The target was an RNHCP domain-containing protein from an unclassified Streptomyces, possibly a single domain of it. The site spanned several strands and adjoining loops, mixing aliphatic side chains with polar and charged ones.

Target sequence: MLYTRRRHRGIPAATAVVLTTDTGHSLLVRCPYCQAQHIHQGGPYEPGYGLRRALCRLGAAYWTVPG

Starting nanobody: QVQLVESGGGPVEAGGSLRLSCAASGRTSSIYYMAWFRQAPGKEREFLSVLHLPYGPTSIADSVKGRFTMSRDPAKITVYLQMNGLKPEDTAVYYCAAARNNYYDLADYDDDYYDWGQGTQVTVSS

All structures and binding outcomes here were computed, and none came from an assay. Numbering is sequential along each chain, not by an antibody scheme. Each round mutated the best binder so far, called the reference.

## Round 1

Tyr32Trp+Tyr33Trp+Tyr113Gly replaced tyrosines contacting target Gln41, Ile39 and Leu55, and Arg53, respectively. The variant was predicted to bind more weakly than the reference. It had no reliable pose; losing the tyrosines' hydrogen bonds may have contributed.

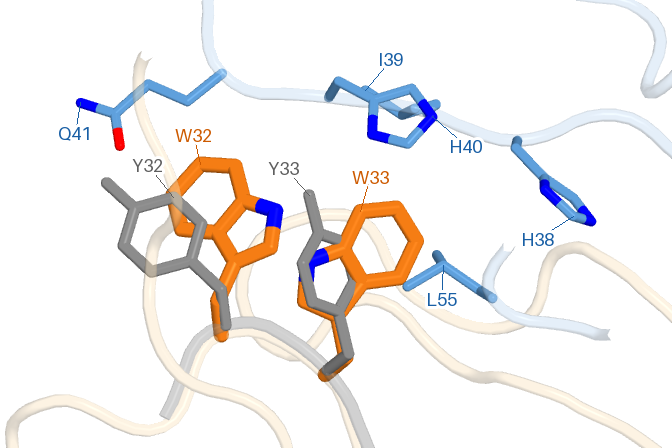
Tyr33Trp and Tyr32Trp near target Ile39, Gln41 and Leu55, with old side chains gray, new ones orange and target residues blue. Throughout, dashed lines are the polar contacts of just the one model drawn; only those that persist from model to model count as bonds in the text.

## Round 2

Val50Pro+Tyr55Phe+Tyr103Trp+Asp110Val altered two marginal contacts, a valine against target Leu55, and binder Tyr103, which hydrogen-bonded to target Glu46. The modelled grip loosened. Placement was uncertain, but proline could have distorted the binder's strand.

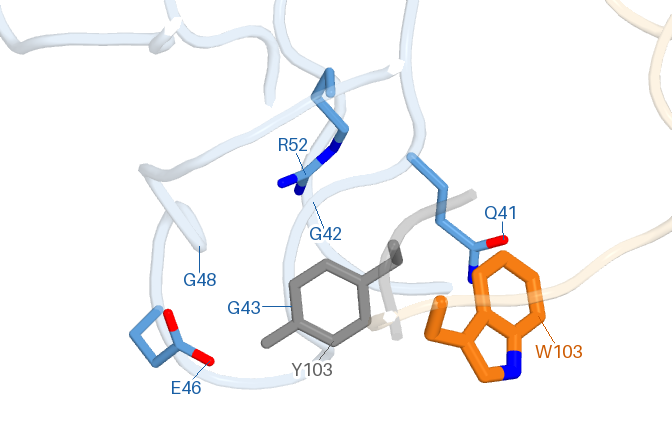
Tyr103Trp overlaid on the earlier pose, near target Gln41, Glu46 and Arg52.

## Round 3

His52Tyr+Ala107Trp+Tyr109Gln+Asp110His changed a histidine bonded to the target's Ile39 backbone, a tyrosine nestled around target Arg53 and Ala61, and two peripheral residues. The variant underperformed the reference in prediction. With no dependable pose, the cause stayed open.

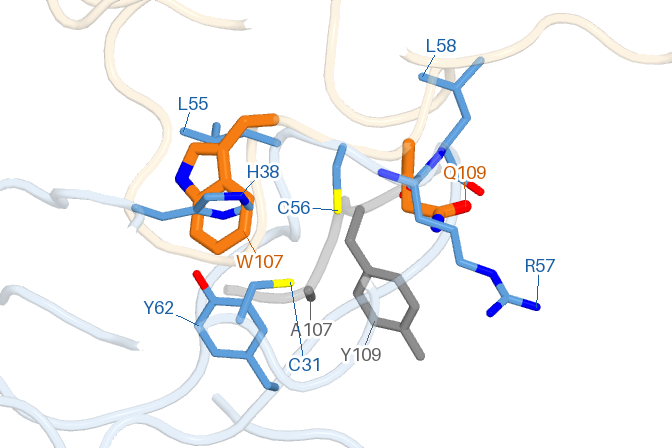
Tyr109Gln and Ala107Trp overlaid on the earlier pose, with target Leu55, Cys56 and Leu58.

## Round 4

Tyr55Phe+Pro57Phe+Asp110Ser+Tyr113Asn replaced residues that, in order, grazed target Thr21, rested on Ile39, brushed Arg53 and Gly59, and leaned on Arg53. This gave a better predicted binder, which became the reference. Both phenylalanines met target Ile39, with binder Phe55 also reaching target Thr21 and Ser26, while binder Asp112 gained target Leu58. Extra hydrophobic burial plausibly helped, though no mutation was isolated.

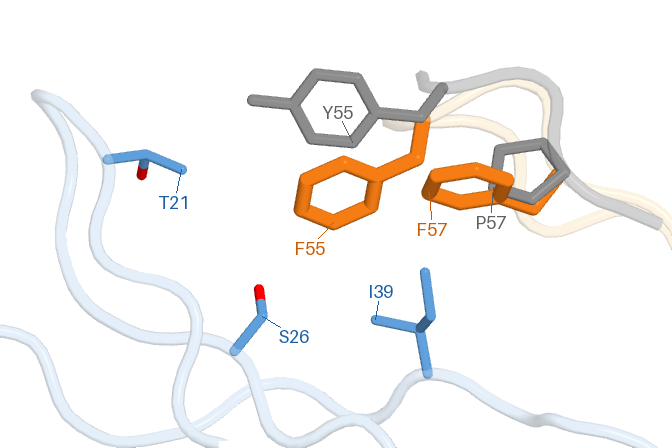
Tyr55Phe and Pro57Phe with target Thr21, Ser26 and Ile39.

## Round 5

Tyr32Pro+His52Ser+Asp108Pro changed a contact with target Gln41 and residues hydrogen-bonded to target Ile39 and Arg53. Of the two designs, the reference was by far the better predicted binder. The variant could not be placed reliably; its prolines may have bent the contacting loops.

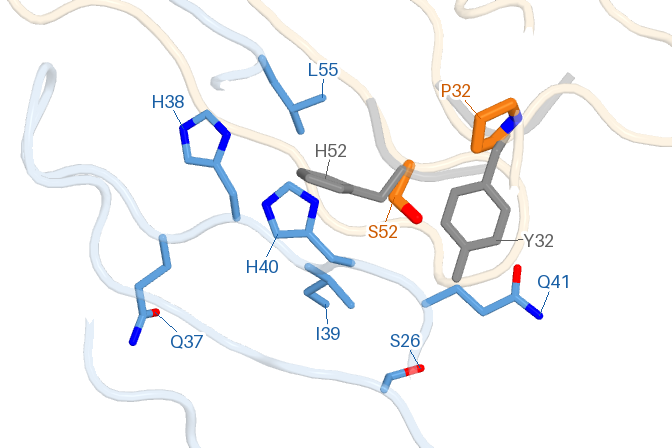
His52Ser and Tyr32Pro overlaid on the earlier pose, near target Ile39 and Gln41.

## Round 6

Asn101Gly+Tyr114Asp replaced hydrogen-bond partners of target Gln41 and the Leu55 backbone. The computed verdict was a much worse binder. No clear pose emerged, but aspartate would poorly replace an aromatic ring against target Leu58.

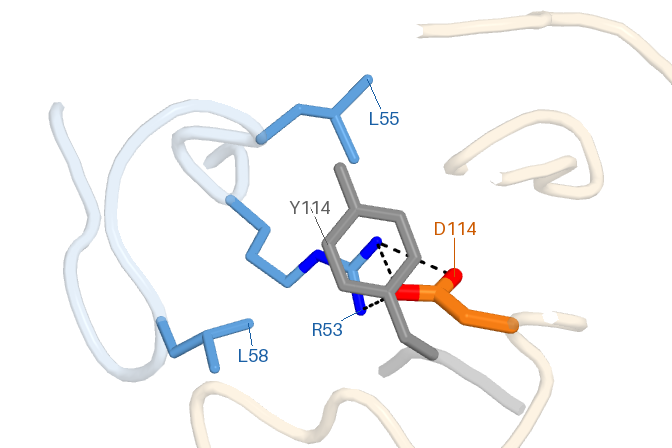
Tyr114Asp with target Arg53, Leu55 and Leu58.

## Round 7

Tyr33His+Leu106Lys+Tyr114Phe changed tyrosines bonded to the target backbone at Ile39 and Leu55, and a leucine against target Leu51 and Arg52. Far weaker binding was predicted, with no settled pose. Removing both hydroxyls offered a plausible explanation.

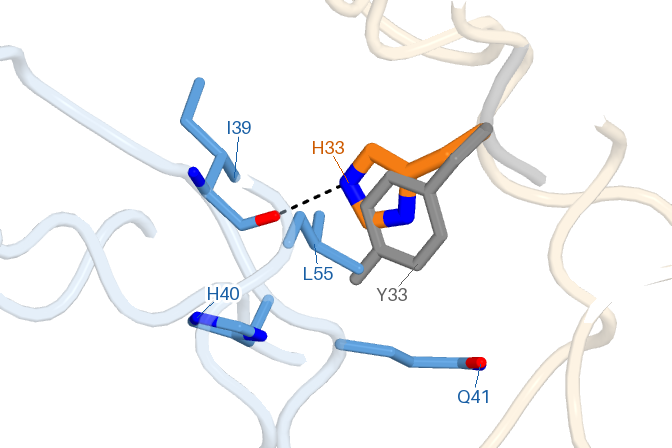
Tyr33His with target Ile39, Gln41 and Leu55.

## Round 8

Tyr32Asp+Phe55Tyr+Asp105Phe+Asp108Glu altered contacts with target Gln41, the Ile39 patch and Arg53; binder Asp105 had no steady partner. The expected grip was much looser. The pose was unresolved, so no single mutation could be blamed.

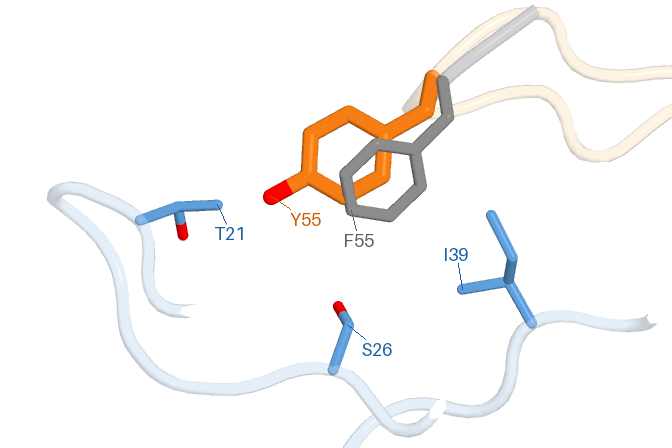
Phe55Tyr overlaid on the earlier pose, near target Thr21, Ser26 and Ile39.

## Round 9

Asn102Gln+Leu106Asn+Tyr109Phe changed an asparagine skimming target Arg52 and Arg53 and two residues packed around target Leu51. The variant was predicted to outperform the reference and replaced it. Binder Phe109 kept target Ile11, Leu51 and Ala61, a nonpolar patch suited to a plain ring, while binder Asn106 disengaged. These contacts did not explain the gain.

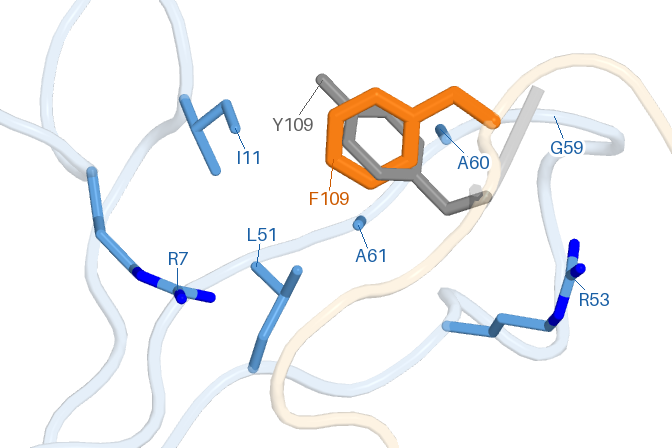
Tyr109Phe with target Ile11, Leu51 and Ala61.

## Round 10

Tyr32Pro+His52Ser+Asn101Asp replaced residues that grazed target Gln41, lay against Ile39 and hydrogen-bonded to Gln41, respectively. This gave a far poorer predicted binder, without a trustworthy pose. The pair shared with round 5 was suspect, though never tested alone.

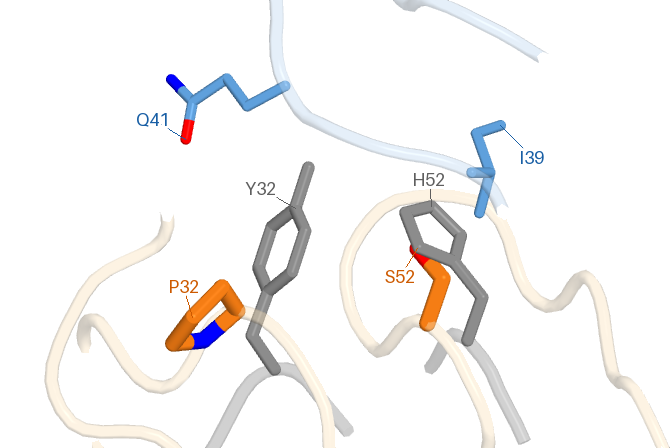
His52Ser and Tyr32Pro with target Ile39 and Gln41.

## Round 11

Tyr104Leu+Asp105Glu changed a tyrosine just reaching target Arg52 and an unengaged aspartate. Between variant and reference, the prediction favored the reference. Binder Leu104 settled against target Leu51, Arg52 and Arg53, but binder Phe57 lost target Leu28, suggesting that local packing came at a cost elsewhere.

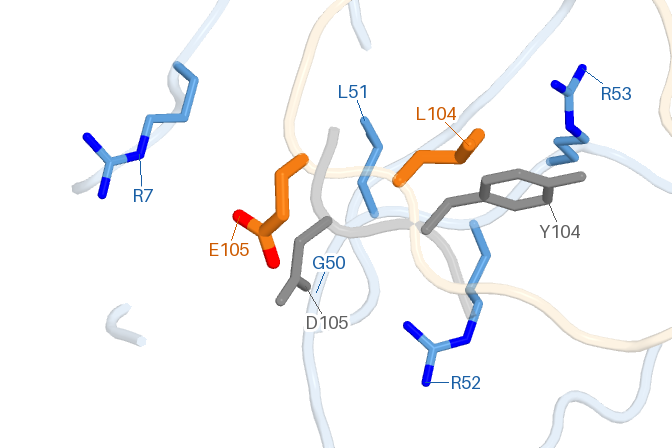
Tyr104Leu and Asp105Glu with target Leu51, Arg52 and Arg53.

## Round 12

Tyr32Ser+His52Arg altered a faint contact with target Gln41 and packing against target Ile39. The change was computed to be about neutral and was not kept. Binder Arg52 retained target Ile39 and hydrogen-bonded to target Ser26, perhaps offsetting the packing that binder Phe55 lost. Binder Ser32 found no steady partner.

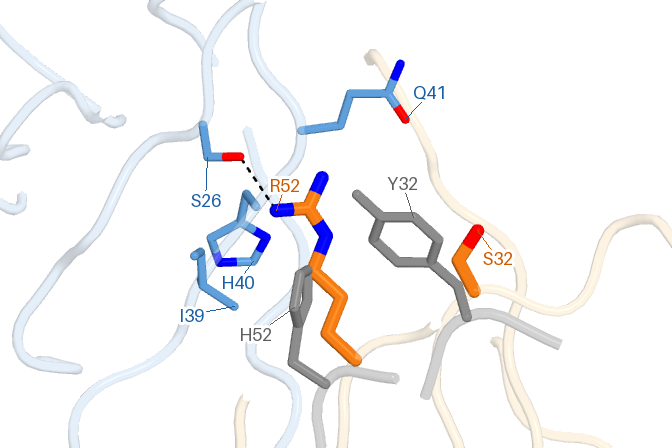
His52Arg and Tyr32Ser with target Ser26, Ile39 and Gln41.

## Round 13

Asn101Gln+Asp112Met+Asn113Asp+Tyr114Val changed partners of target Gln41, Leu58, Arg53 and Leu55, respectively. The variant was expected to bind far more weakly. Its pose was uncertain, but valine could not supply the tyrosine's side-chain hydrogen bond.

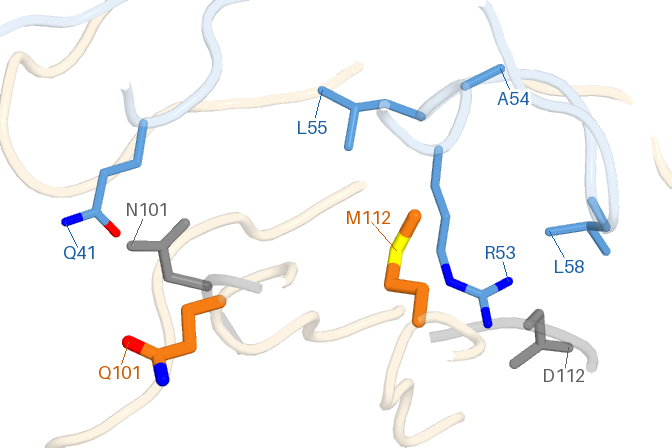
Asp112Met and Asn101Gln overlaid on the earlier pose, near target Gln41 and Leu58.

## Round 14

Tyr32Leu+Ser59Asp+Tyr104Leu+Asp112Ser replaced two lightly engaged tyrosines, a serine bonded to the target's Gln37 backbone, and an aspartate against target Leu58. The modelled grip slackened greatly, leaving no firm pose. One possible reason was that aspartate, unlike serine, cannot ordinarily donate a side-chain hydrogen bond.

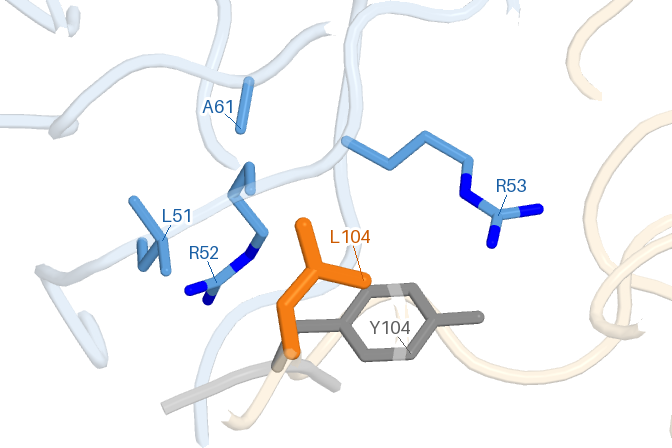
Tyr104Leu with target Leu51, Arg52 and Arg53.

## Round 15

Ser59Asp+Asp111Glu+Asp112Glu+Tyr114Met altered hydrogen bonds to target Gln37 and Leu55, a salt bridge to its Arg53 and packing on its Leu58. Predicted binding fell far below the reference's. The variant resisted placement, and Ser59Asp again shared suspicion with several other mutations.

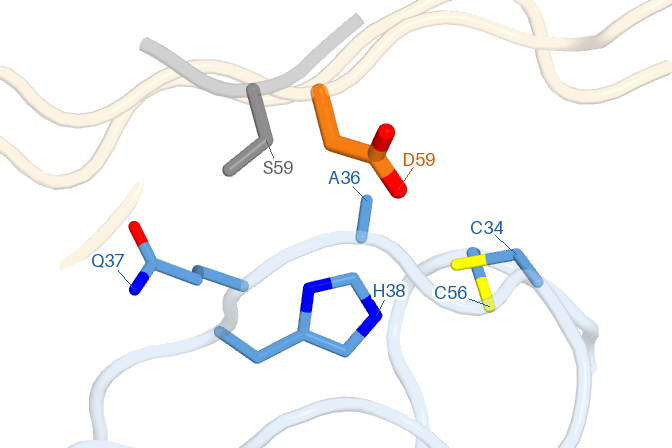
Ser59Asp with target Ala36, Gln37 and His38.

## Round 16

Asp105Pro+Asn113Arg changed an unengaged aspartate and an asparagine resting on target Arg53. A much poorer binder was predicted. Binder Arg113 put positive charge beside target Arg53, which lost its hydrogen bonds to binder Asp108 and Asp111 and its salt bridge to the latter. Repulsion was the likely cause, although proline might also have reshaped the loop.

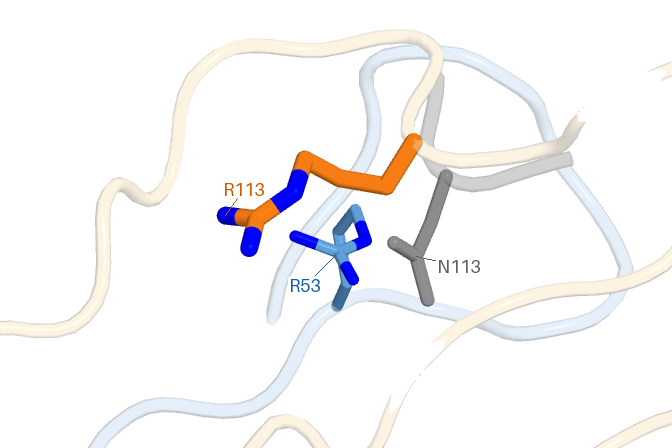
Asn113Arg beside target Arg53.

## Round 17

Phe57Trp+Asp105Phe replaced a ring lying on target Leu28, Gln37 and Ile39, and the same unengaged aspartate. Of the two designs, the reference was computed to bind far better. No reliable pose showed why; tryptophan may have been too bulky for that patch.

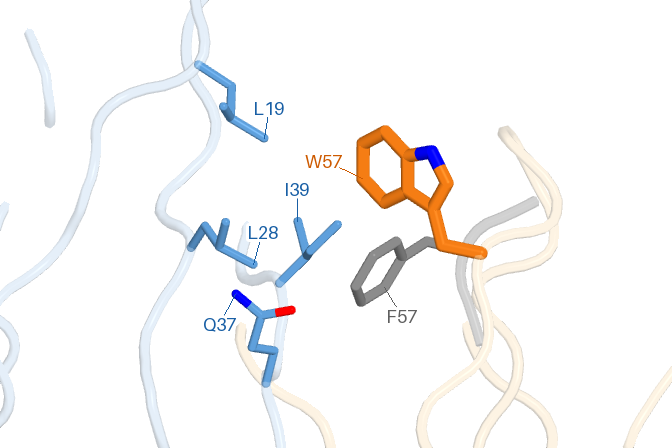
Phe57Trp overlaid on the earlier pose, near target Leu28, Gln37 and Ile39.

## Round 18

Gly56Asn+Thr58Pro changed two CDR2 residues lacking steady target contact. The prediction was a far better binder, and it became the reference. Neither new residue engaged the target. Elsewhere, binder Phe47 gained target Cys34, and the backbone of binder Tyr104 replaced binder Asn101 in hydrogen-bonding to target Gln41. The pair may have stiffened CDR2 in a favorable shape, an inference the contacts could not confirm.

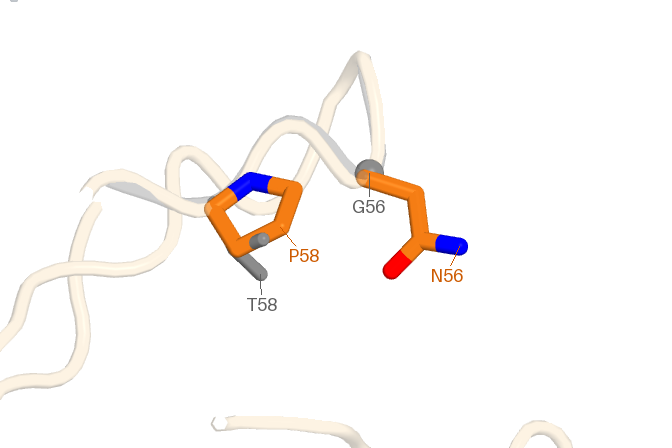
Gly56Asn and Thr58Pro, with no target residue near enough to draw.

## Round 19

Val50Ala+Tyr114Phe changed two residues against target Leu55, the tyrosine also bonding to its backbone and touching target Leu58. Far weaker binding was predicted, without a credible pose. As in round 7, the missing hydroxyl was a candidate cause, but alanine could also have left a gap.

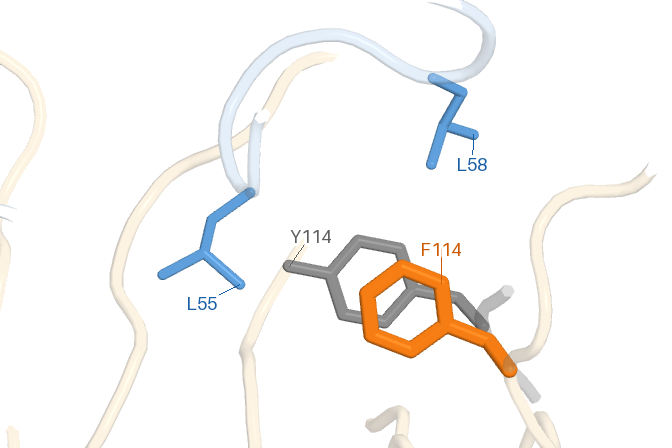
Tyr114Phe with target Leu55 and Leu58.

## The final design

The best design carried the mutations of rounds 4, 9 and 18. It had a confidently modelled interface and was predicted to bind far better than the start.

Final sequence: QVQLVESGGGPVEAGGSLRLSCAASGRTSSIYYMAWFRQAPGKEREFLSVLHLPFNFPSIADSVKGRFTMSRDPAKITVYLQMNGLKPEDTAVYYCAAARNQYYDNADFSDDNYDWGQGTQVTVSS

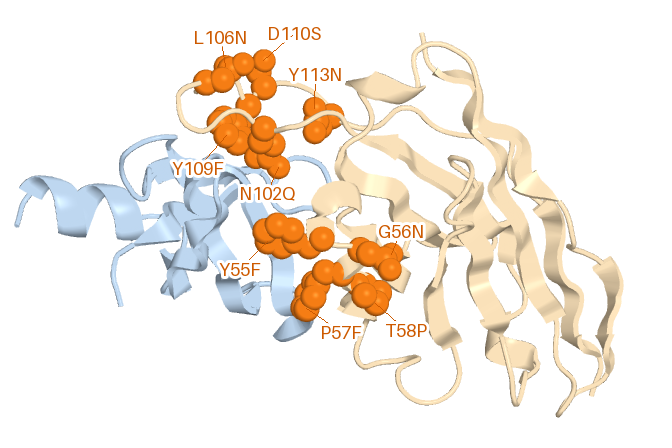
The final complex, with the target pale blue, the binder pale orange and side chains differing from the start as orange spheres.

The predictions favored nonpolar cover for the target's aliphatic patches. Binder Phe55 and Phe57 flanked target Ile39, binder Phe109 covered target Leu51, and binder Val50, Tyr114 and Trp116 lined target Leu55 and Leu58. They also favored hydroxyl side chains at binder Tyr33, Ser59 and Tyr114, bonded to the target backbone at Ile39, Gln37 and Leu55. Binder Tyr104 lay along target Gln41 to Pro44, while target Arg53 was held by acidic or neutral polar partners: binder Gln102, Asp111, Asn113 and the Asp108 backbone.

The predictions argued against positive charge at binder position 113 and against replacing those hydroxyl residues, and favored Asn56 with Pro58 behind the CDR2 contacts. Because mutations always came in groups, these preferences remained inferences about individual positions.